Interviewer: A histidine sits on a strand of our target, a VOC domain-containing protein from Actinomycetes, facing an 83-residue minibinder.

The target sequence is: MTTLRLREIVLDCPEPRNLAEFYRRLLDWPYEPGHAEWDPDGDDWLVLVAPDDGPRLAFQRSAASPPPWSRDSTIGRVHLDVAVERLEDAHDAAVAAGARPISGTPEKDGHPADRFRVYADPAGHPFCLVQDVQ

The starting binder is: SEELDLVFEVIDQFELSDGNPVVRLRIRRKGSEKSIDVNFRGGPERQEKDGKEYAEVTLPVRLVDDDGNAENKTVKFPVPLKQ

Modelled complex:
């Protein structure tokens, strides 16, 4: 008897290398061995691995267009939450890396205790920056 | 449903300014201390059972068995909503 195991959370995207590089910088997670090097056959499947054999993110090439990002297009979708020390600094870094805000100020759009903002990544997937408040 | 080697913890719930719920989950592999946090943004629809409301959270994953066979699928599970 075998047990199924979660290996990766999967993000479909048109350009896996581009999206994987965004999250590698944002999360500071290394690539799976062999994935850091450019693949002349197109980089159809790339994986980032949290340290100490933690969770994995996979980026799978897909021709499907992401839905237009909006309040409605994020419904029914799982978003990554990236914990940060200072939301304002992380916001600037994320936008410089190519993220696009899809929510307003933390007080309007997030739980006050968590200081929370929603973004679209370069492929249109929603993710959040979260600053825990003491 | 299928047996998984992951652990889910509901770490928060709240509403966005539009009234739609957000459920925050912490996911880690069994035996690892590293985790990834996610949130699920629900819509206005609610599932109801026994007078309680639930959101059906979905998570696209790749699963692998002990022989190395892998498949991509969407895992779904209900999360109770606060009243």
């Amino acid at each position: 008897m075998t047990t199924l195991r979660l290996r990766e959370i999967v993000l479909d995207c048109p350009e896996p290398r581009n999206l994987a590089e965004f999250y590698r910088r944002l999360l500071d997670w290394p690539y799976e061995p062999g994935h850091a090097e450019w693949d002349p056959d197109g980089d159809d499947w790339l994986v980032l691995v949290a340290p100490d054999d933690g969770p994995r993110l996979a980026f799978q090439r897909s021709a499907a267009s992401p839905p237009p990002w909006s309040r409605d297009s994020t419904i029914g979708r799982v978003h990554l939450d990236v914990a940060v020390e200072r939301l304002e600094d992380a916001h600037d870094a994320a936008v410089a890396a190519g993220a696009r805000p899809i929510s307003g100020t933390p007080e309007k759009d997030g739980h006050p205790a968590d200081r929370f903002r929603v973004y679209a990544d370069p492929a249109g997937h929603p993710f959040c920056l979260v600053q825990d408040v003491q | 449903s299928e047996e998984l080697d992951l652990v889910f913890e509901v770490i928060d719930q709240f509403e966005l300014s539009d009234g739609n719920p957000v459920v925050r989950l912490r996911i880690r592999r069994k035996g690892s201390e590293k985790s990834i946090d996610v949130n699920f943004r629900g819509g206005p629809e609610r599932q109801e059972k026994d007078g309680k409301e639930y959101a059906e959270v979905t998570l696209p994953v790749r699963l692998v068995d002990d022989d190395g066979n892998a498949e991509n699928k969407t895992v779904k599970f209900p999360v109770p909503l606060k009243q």

How do they meet?

Designer: The structures are computed, and every change in binding reflects how a prediction model judges that variant's interface, with nothing measured. The binder's fourth strand pairs with that histidine, His79, and its neighbours, while its sixth strand runs along target Arg5 to Val10. Each mutant alters the binder and is compared with the reference, the best design so far, initially the starting sequence.

Interviewer: Can leucine 4 to tryptophan with lysine 34 to glutamate be regarded as beneficial for engaging the target?

Designer: No, the pair is predicted to be highly detrimental. In the reference, first-strand Leu4 grazes the target's own Leu4, and loop residue Lys34 rests against target Pro51 and Asp52. The mutant cannot be placed reliably. Glutamate might repel Asp52, or tryptophan might be too bulky.

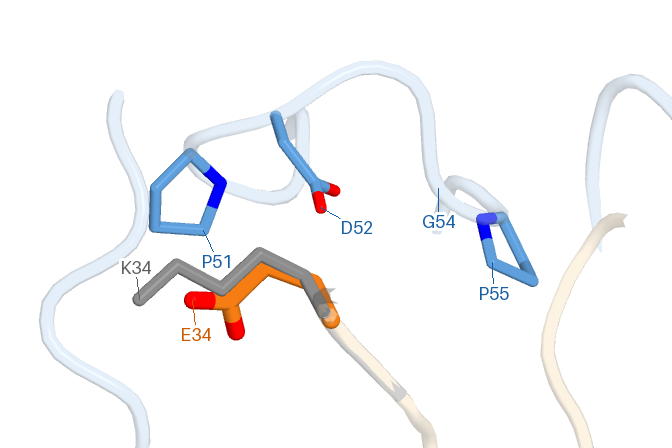
Lysine 34 (gray) to glutamate (orange), with target Pro51, Asp52 and Pro55 in blue. The close-ups each come from a single predicted structure, whose polar contacts are dashed; the discussion ignores those that don't recur across predictions.

Interviewer: Rate asparagine 39 to aspartate with aspartate 66 to tyrosine as positive, negative or null for affinity.

Designer: Strongly negative, the model predicts. Fourth-strand Asn39 hydrogen-bonds to target His79 and Asp81, and loop residue Asp66 forms a salt bridge with target Arg5. No dependable arrangement emerges for the mutant, perhaps because it puts an acid beside Asp81 while removing that bridge.

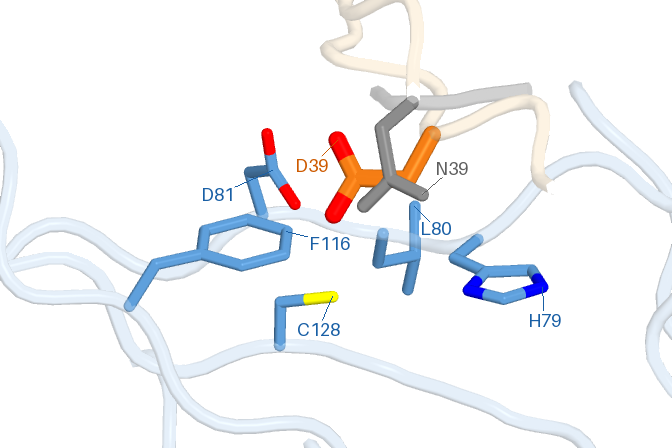
Asparagine 39 to aspartate, overlaid on the reference pose near target His79 and Asp81.

Interviewer: What does isoleucine 36 to tyrosine with aspartate 65 to serine do to affinity?

Designer: It sharply lowers predicted affinity. Fourth-strand Ile36 nestles among target Ile9, Trp29, Pro55 and Leu80, whereas sixth-strand Asp65 only skims the target's N-terminal strand. The mutant's placement is uncertain. Tyrosine may fit that hydrophobic patch poorly, though serine could contribute.

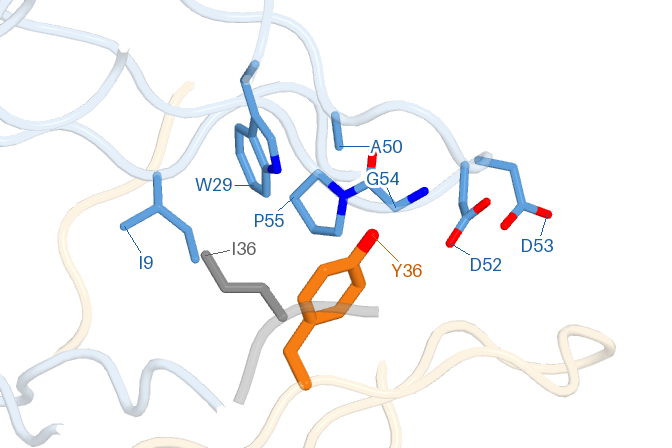
Isoleucine 36 to tyrosine, beside target Ile9, Trp29 and Pro55.

Interviewer: Is asparagine 39 to threonine with valine 61 to aspartate beneficial?

Designer: No, it is computed to be very detrimental, with no trustworthy complex. Besides changing the partner of target His79 and Asp81, it puts a charge where sixth-strand Val61 meets target Leu6. Burying a carboxylate is usually costly, but this pair cannot separate the causes.

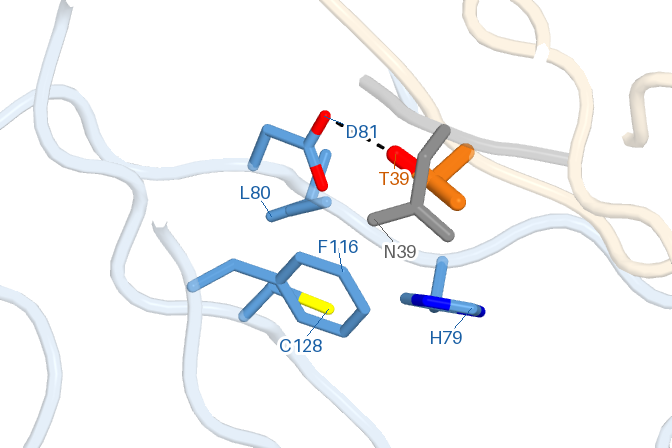
Asparagine 39 to threonine, near target His79, Asp81 and Cys128.

Interviewer: How would you rate aspartate 12 to histidine?

Designer: Negative for predicted affinity, by a wide margin. Second-strand Asp12 lies near target Asp114, so removing its charge looks attractive, yet the mutant has no reliable docking position. The contacts do not explain this.

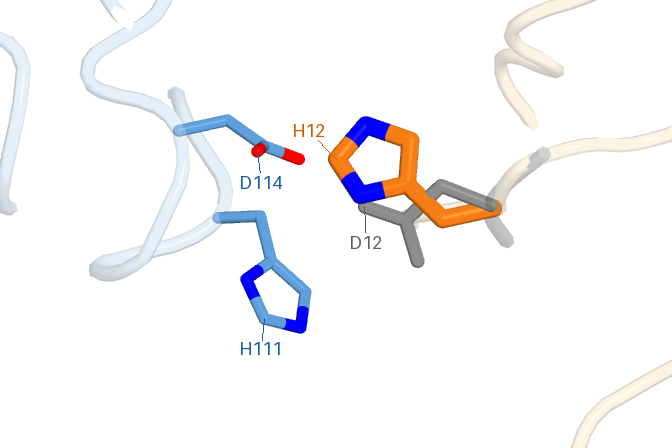
Aspartate 12 to histidine, overlaid on the reference pose near target His111 and Asp114.

Interviewer: What happens to affinity with isoleucine 36 to histidine and valine 38 to tyrosine?

Designer: It is expected to fall steeply. Both side chains point from the same face of the fourth strand, Ile36 into its hydrophobic patch and Val38 toward target Val78 and Leu80. The model cannot settle on a complex, possibly because larger, more polar rings disturb that fit.

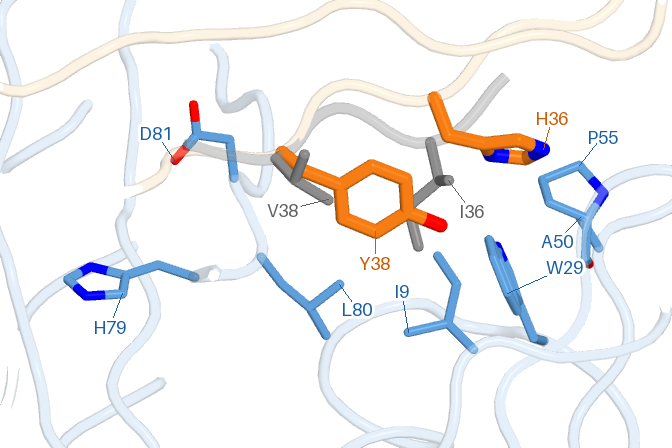
Isoleucine 36 to histidine and valine 38 to tyrosine, overlaid on the reference pose near target Ile9, Trp29 and Leu80.

Interviewer: Can arginine 41 to isoleucine with threonine 58 to glutamate be considered beneficial?

Designer: Yes, the predicted benefit is large, and this becomes the reference. Fourth-strand Arg41 hydrogen-bonds to target Thr74 and Gly76; isoleucine instead lies against target Trp69 and Val118. Sixth-strand Thr58 bonds to the backbone of target Gly76; glutamate touches target Ile75 and pairs backbone to backbone with Gly76 and Val78. Hydrophobic burial and added strand pairing may both help, but neither substitution is tested alone.

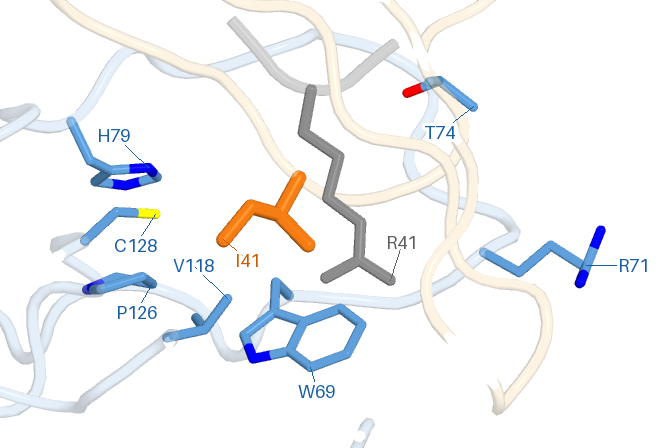
Arginine 41 to isoleucine, among target Trp69, Thr74 and Val118.

Interviewer: Rate glutamine 13 to glutamate with valine 38 to arginine.

Designer: Heavily negative for modelled affinity, and the binder's position becomes unclear. Second-strand Gln13 has no consistent target contact, while Val38 touches target Val78 and Leu80. A long, charged arginine there is the likelier difficulty, though that is an inference.

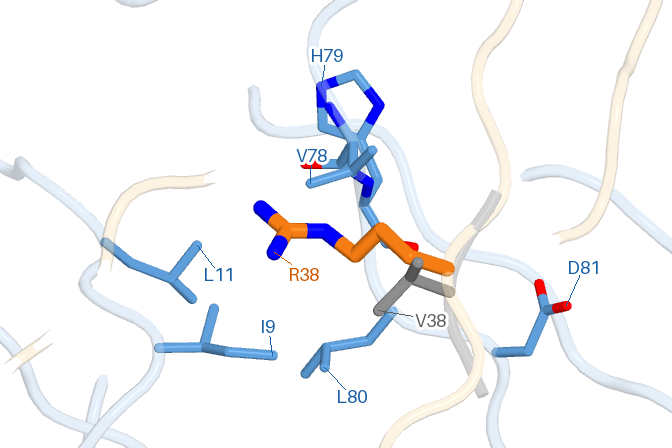
Valine 38 to arginine, overlaid on the reference pose near target Val78 and Leu80.

Interviewer: What does asparagine 39 to serine do to affinity?

Designer: It raises predicted affinity, and serine joins the reference. Like asparagine, it hydrogen-bonds to target His79 and Asp81, but it no longer presses against Asp81 or bonds to Leu80. Binder Phe40 gains contact with target Val78, although binder Ser17 loses its bonds to target Thr105. A smaller polar side chain may let the strands sit together more comfortably.

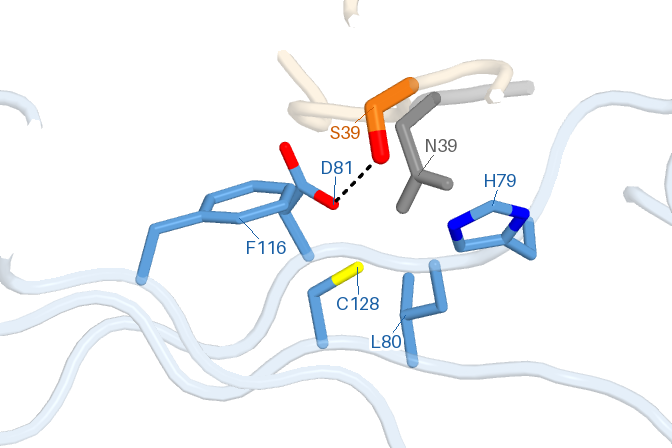
Asparagine 39 to serine, beside target His79, Leu80 and Asp81.

Interviewer: Is serine 35 to threonine beneficial for engagement?

Designer: No, it is predicted to be inconsequential, so serine stays. Either residue in this binder loop just brushes target Pro55, apparently leaving the extra methyl group little to do.

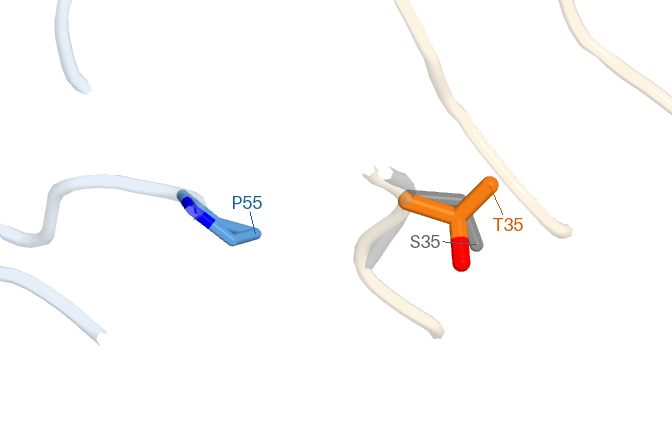
Serine 35 to threonine, near target Pro55.

Interviewer: Positive, negative or null for leucine 59 to valine?

Designer: Strongly negative for computed affinity. Sixth-strand Leu59 reaches both Ile9 and Val78 of the target; valine reaches only Val78. Binder Ser39 also loses a hydrogen bond to target His79. Being hydrophobic seems insufficient here without the length to span both partners.

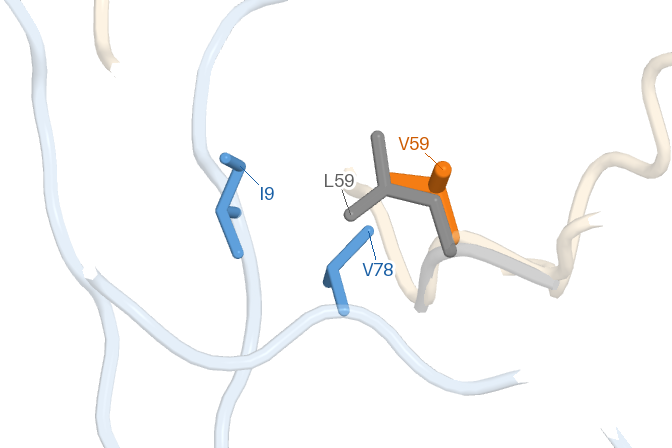
Leucine 59 to valine, with target Ile9 and Val78.

Interviewer: What does serine 17 to lysine with proline 60 to valine do?

Designer: It greatly lowers expected affinity. Loop residue Ser17 has no steady partner, whereas lysine forms salt bridges with target Glu107, Asp109 and Asp114. Sixth-strand Val60 keeps proline's backbone bond to target Val10, but binder Leu59 loses target Ile9, and binder Phe40 loses target Val78. New salt bridges on a loop may be poor compensation for disturbed central packing.

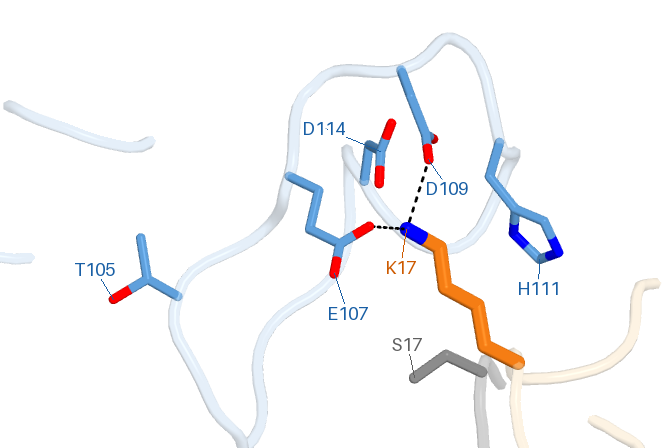
Serine 17 to lysine, near target Glu107, Asp109 and Asp114.

Interviewer: Can leucine 16 to phenylalanine with serine 39 to threonine be called beneficial?

Designer: No, predicted binding holds steady, and the reference stays. Second-strand Leu16 grazes target Phe116, while phenylalanine leans on it and on target Arg71. Thr39 keeps bonds to target Asp81 and the His79 backbone, trading its other His79 bonds for contact with Cys128. Gains and losses may cancel. Threonine's acceptability here also casts suspicion on aspartate 61 in the earlier pairing.

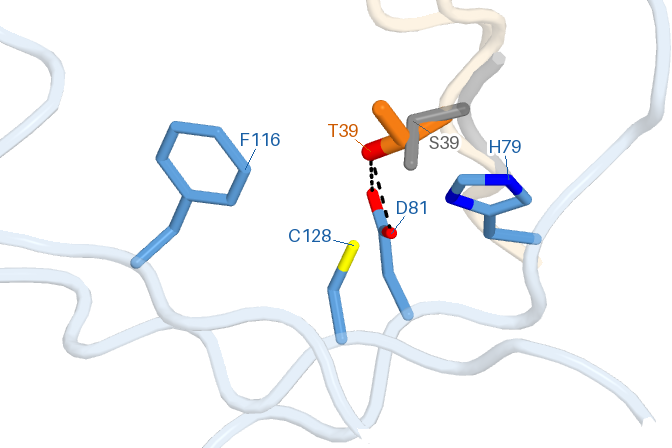
Serine 39 to threonine, beside target His79, Asp81 and Cys128.

Interviewer: Rate arginine 29 to phenylalanine with valine 64 to aspartate.

Designer: Negative, according to the prediction. On the third strand, Phe29 keeps contact with target Leu6 and removes a positive charge near target Arg5. On the sixth, Asp64 keeps its backbone bond to Arg5 and gains a salt bridge with target Arg7, but loses valine's packing against Arg5. That loss may matter, though either substitution could be responsible.

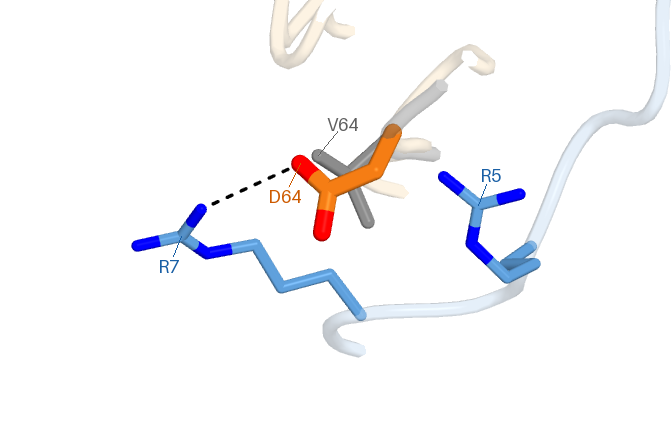
Valine 64 to aspartate, with target Arg5 and Arg7.

Interviewer: What does arginine 29 to asparagine with valine 38 to glutamine do to affinity?

Designer: It raises modelled affinity, and both enter the reference. Asn29 removes the like charge near target Arg5, rests against Arg5 and Leu6, and hydrogen-bonds to the Leu6 backbone. Gln38 touches target Val78 and His79, as valine does in the preceding reference. Charge relief plus a bond unavailable to phenylalanine's side chain is a plausible explanation, but glutamine's share is unknown.

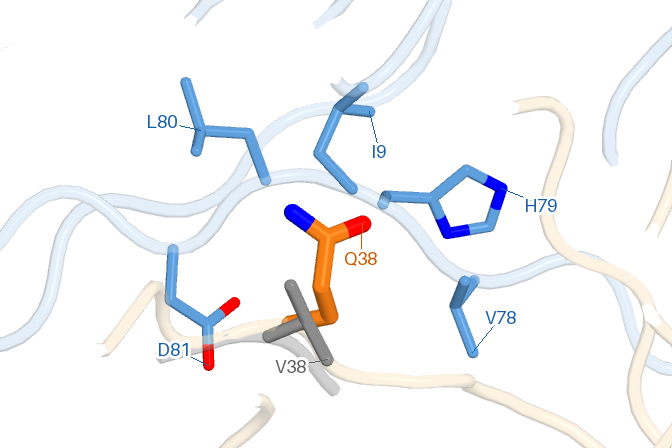
Valine 38 to glutamine, near target Val78, His79 and Leu80.

Interviewer: Is glycine 42 to aspartate with valine 64 to glycine beneficial?

Designer: No, it is predicted to be detrimental. Loop residue Gly42 scarcely reaches target Arg71, and aspartate makes a salt bridge there. Gly64 retains the backbone bond to target Arg5 but has no side chain to lay against Arg5 and Arg7. Lost packing and a more flexible strand may outweigh the bridge, although replacing Gly42 could carry its own cost.

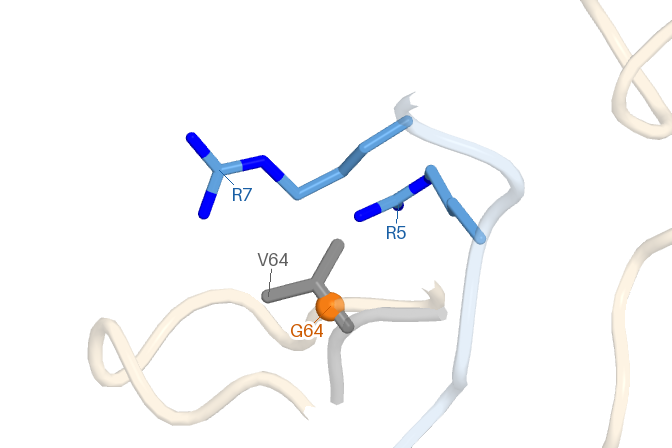
Valine 64 to glycine, beside target Arg5 and Arg7.

Interviewer: How do you rate arginine 24 to threonine with isoleucine 36 to arginine?

Designer: Severely negative for predicted affinity, with no convincing complex. Third-strand Arg24 forms a salt bridge with target Asp81 and lies against target Phe116 and Val130. Threonine lacks that charge and reach, while Arg36 brings a charge to the patch of target Ile9, Pro55 and Leu80. Either could be damaging.

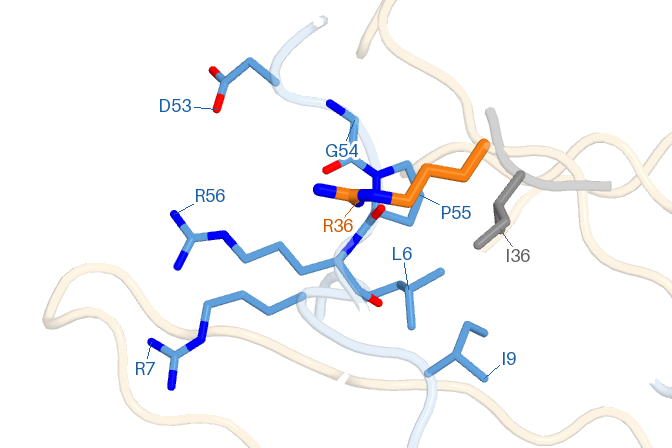
Isoleucine 36 to arginine, overlaid on the reference pose near target Ile9, Pro55 and Arg56.

Interviewer: Which design ranks highest overall?

Designer: The one combining arginine 41 to isoleucine, threonine 58 to glutamate, asparagine 39 to serine, arginine 29 to asparagine and valine 38 to glutamine. Its predicted binding is far better than the starting binder's, and its interface is modelled with confidence.

Its sequence is: SEELDLVFEVIDQFELSDGNPVVRLRIRNKGSEKSIDQSFIGGPERQEKDGKEYAEVELPVRLVDDDGNAENKTVKFPVPLKQ

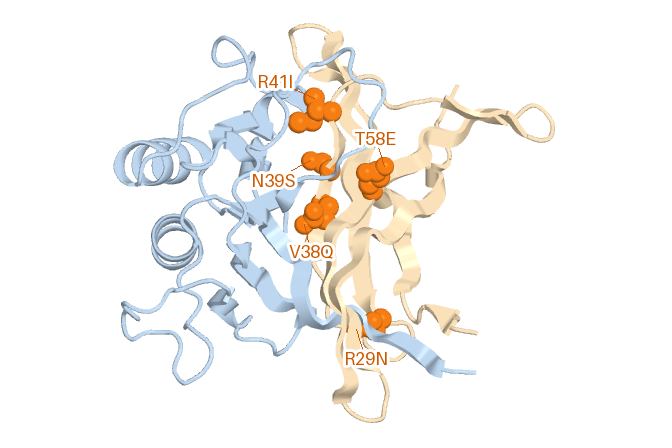
The whole final complex, with the target pale blue, the binder pale orange and side chains that differ from the start as orange spheres.

Interviewer: So what does this target want from a binder?

Designer: The predictions favor backbone pairing along two stretches: the binder's fourth strand with target His79 and Asp81, and its sixth with target Arg5 to Val10. Nonpolar side chains support that pairing. Binder Leu59 is the clearest case, apparently needing enough length to span target Ile9 and Val78. Evidence from paired substitutions also favors binder Ile36 against target Ile9, Pro55 and Leu80, binder Ile41 against target Trp69 and Val118, and binder Val64 across target Arg5 and Arg7.

Among polar residues, the predictions favor a small hydrogen-bonding serine at binder position 39. The best design also has neutral Asn29 beside target Arg5, accommodates Gln38 and Glu58, and keeps Arg24 opposite target Asp81. Binder Asp12 seems worth retaining, for reasons that remain unclear.

They argue against shortening position 59 and, less directly, against polar rings or arginine at 36 and 38 and aspartate at 39, 61 or 64. A new salt bridge is no assurance of better predicted binding when the same mutant gives up packing along the paired strands.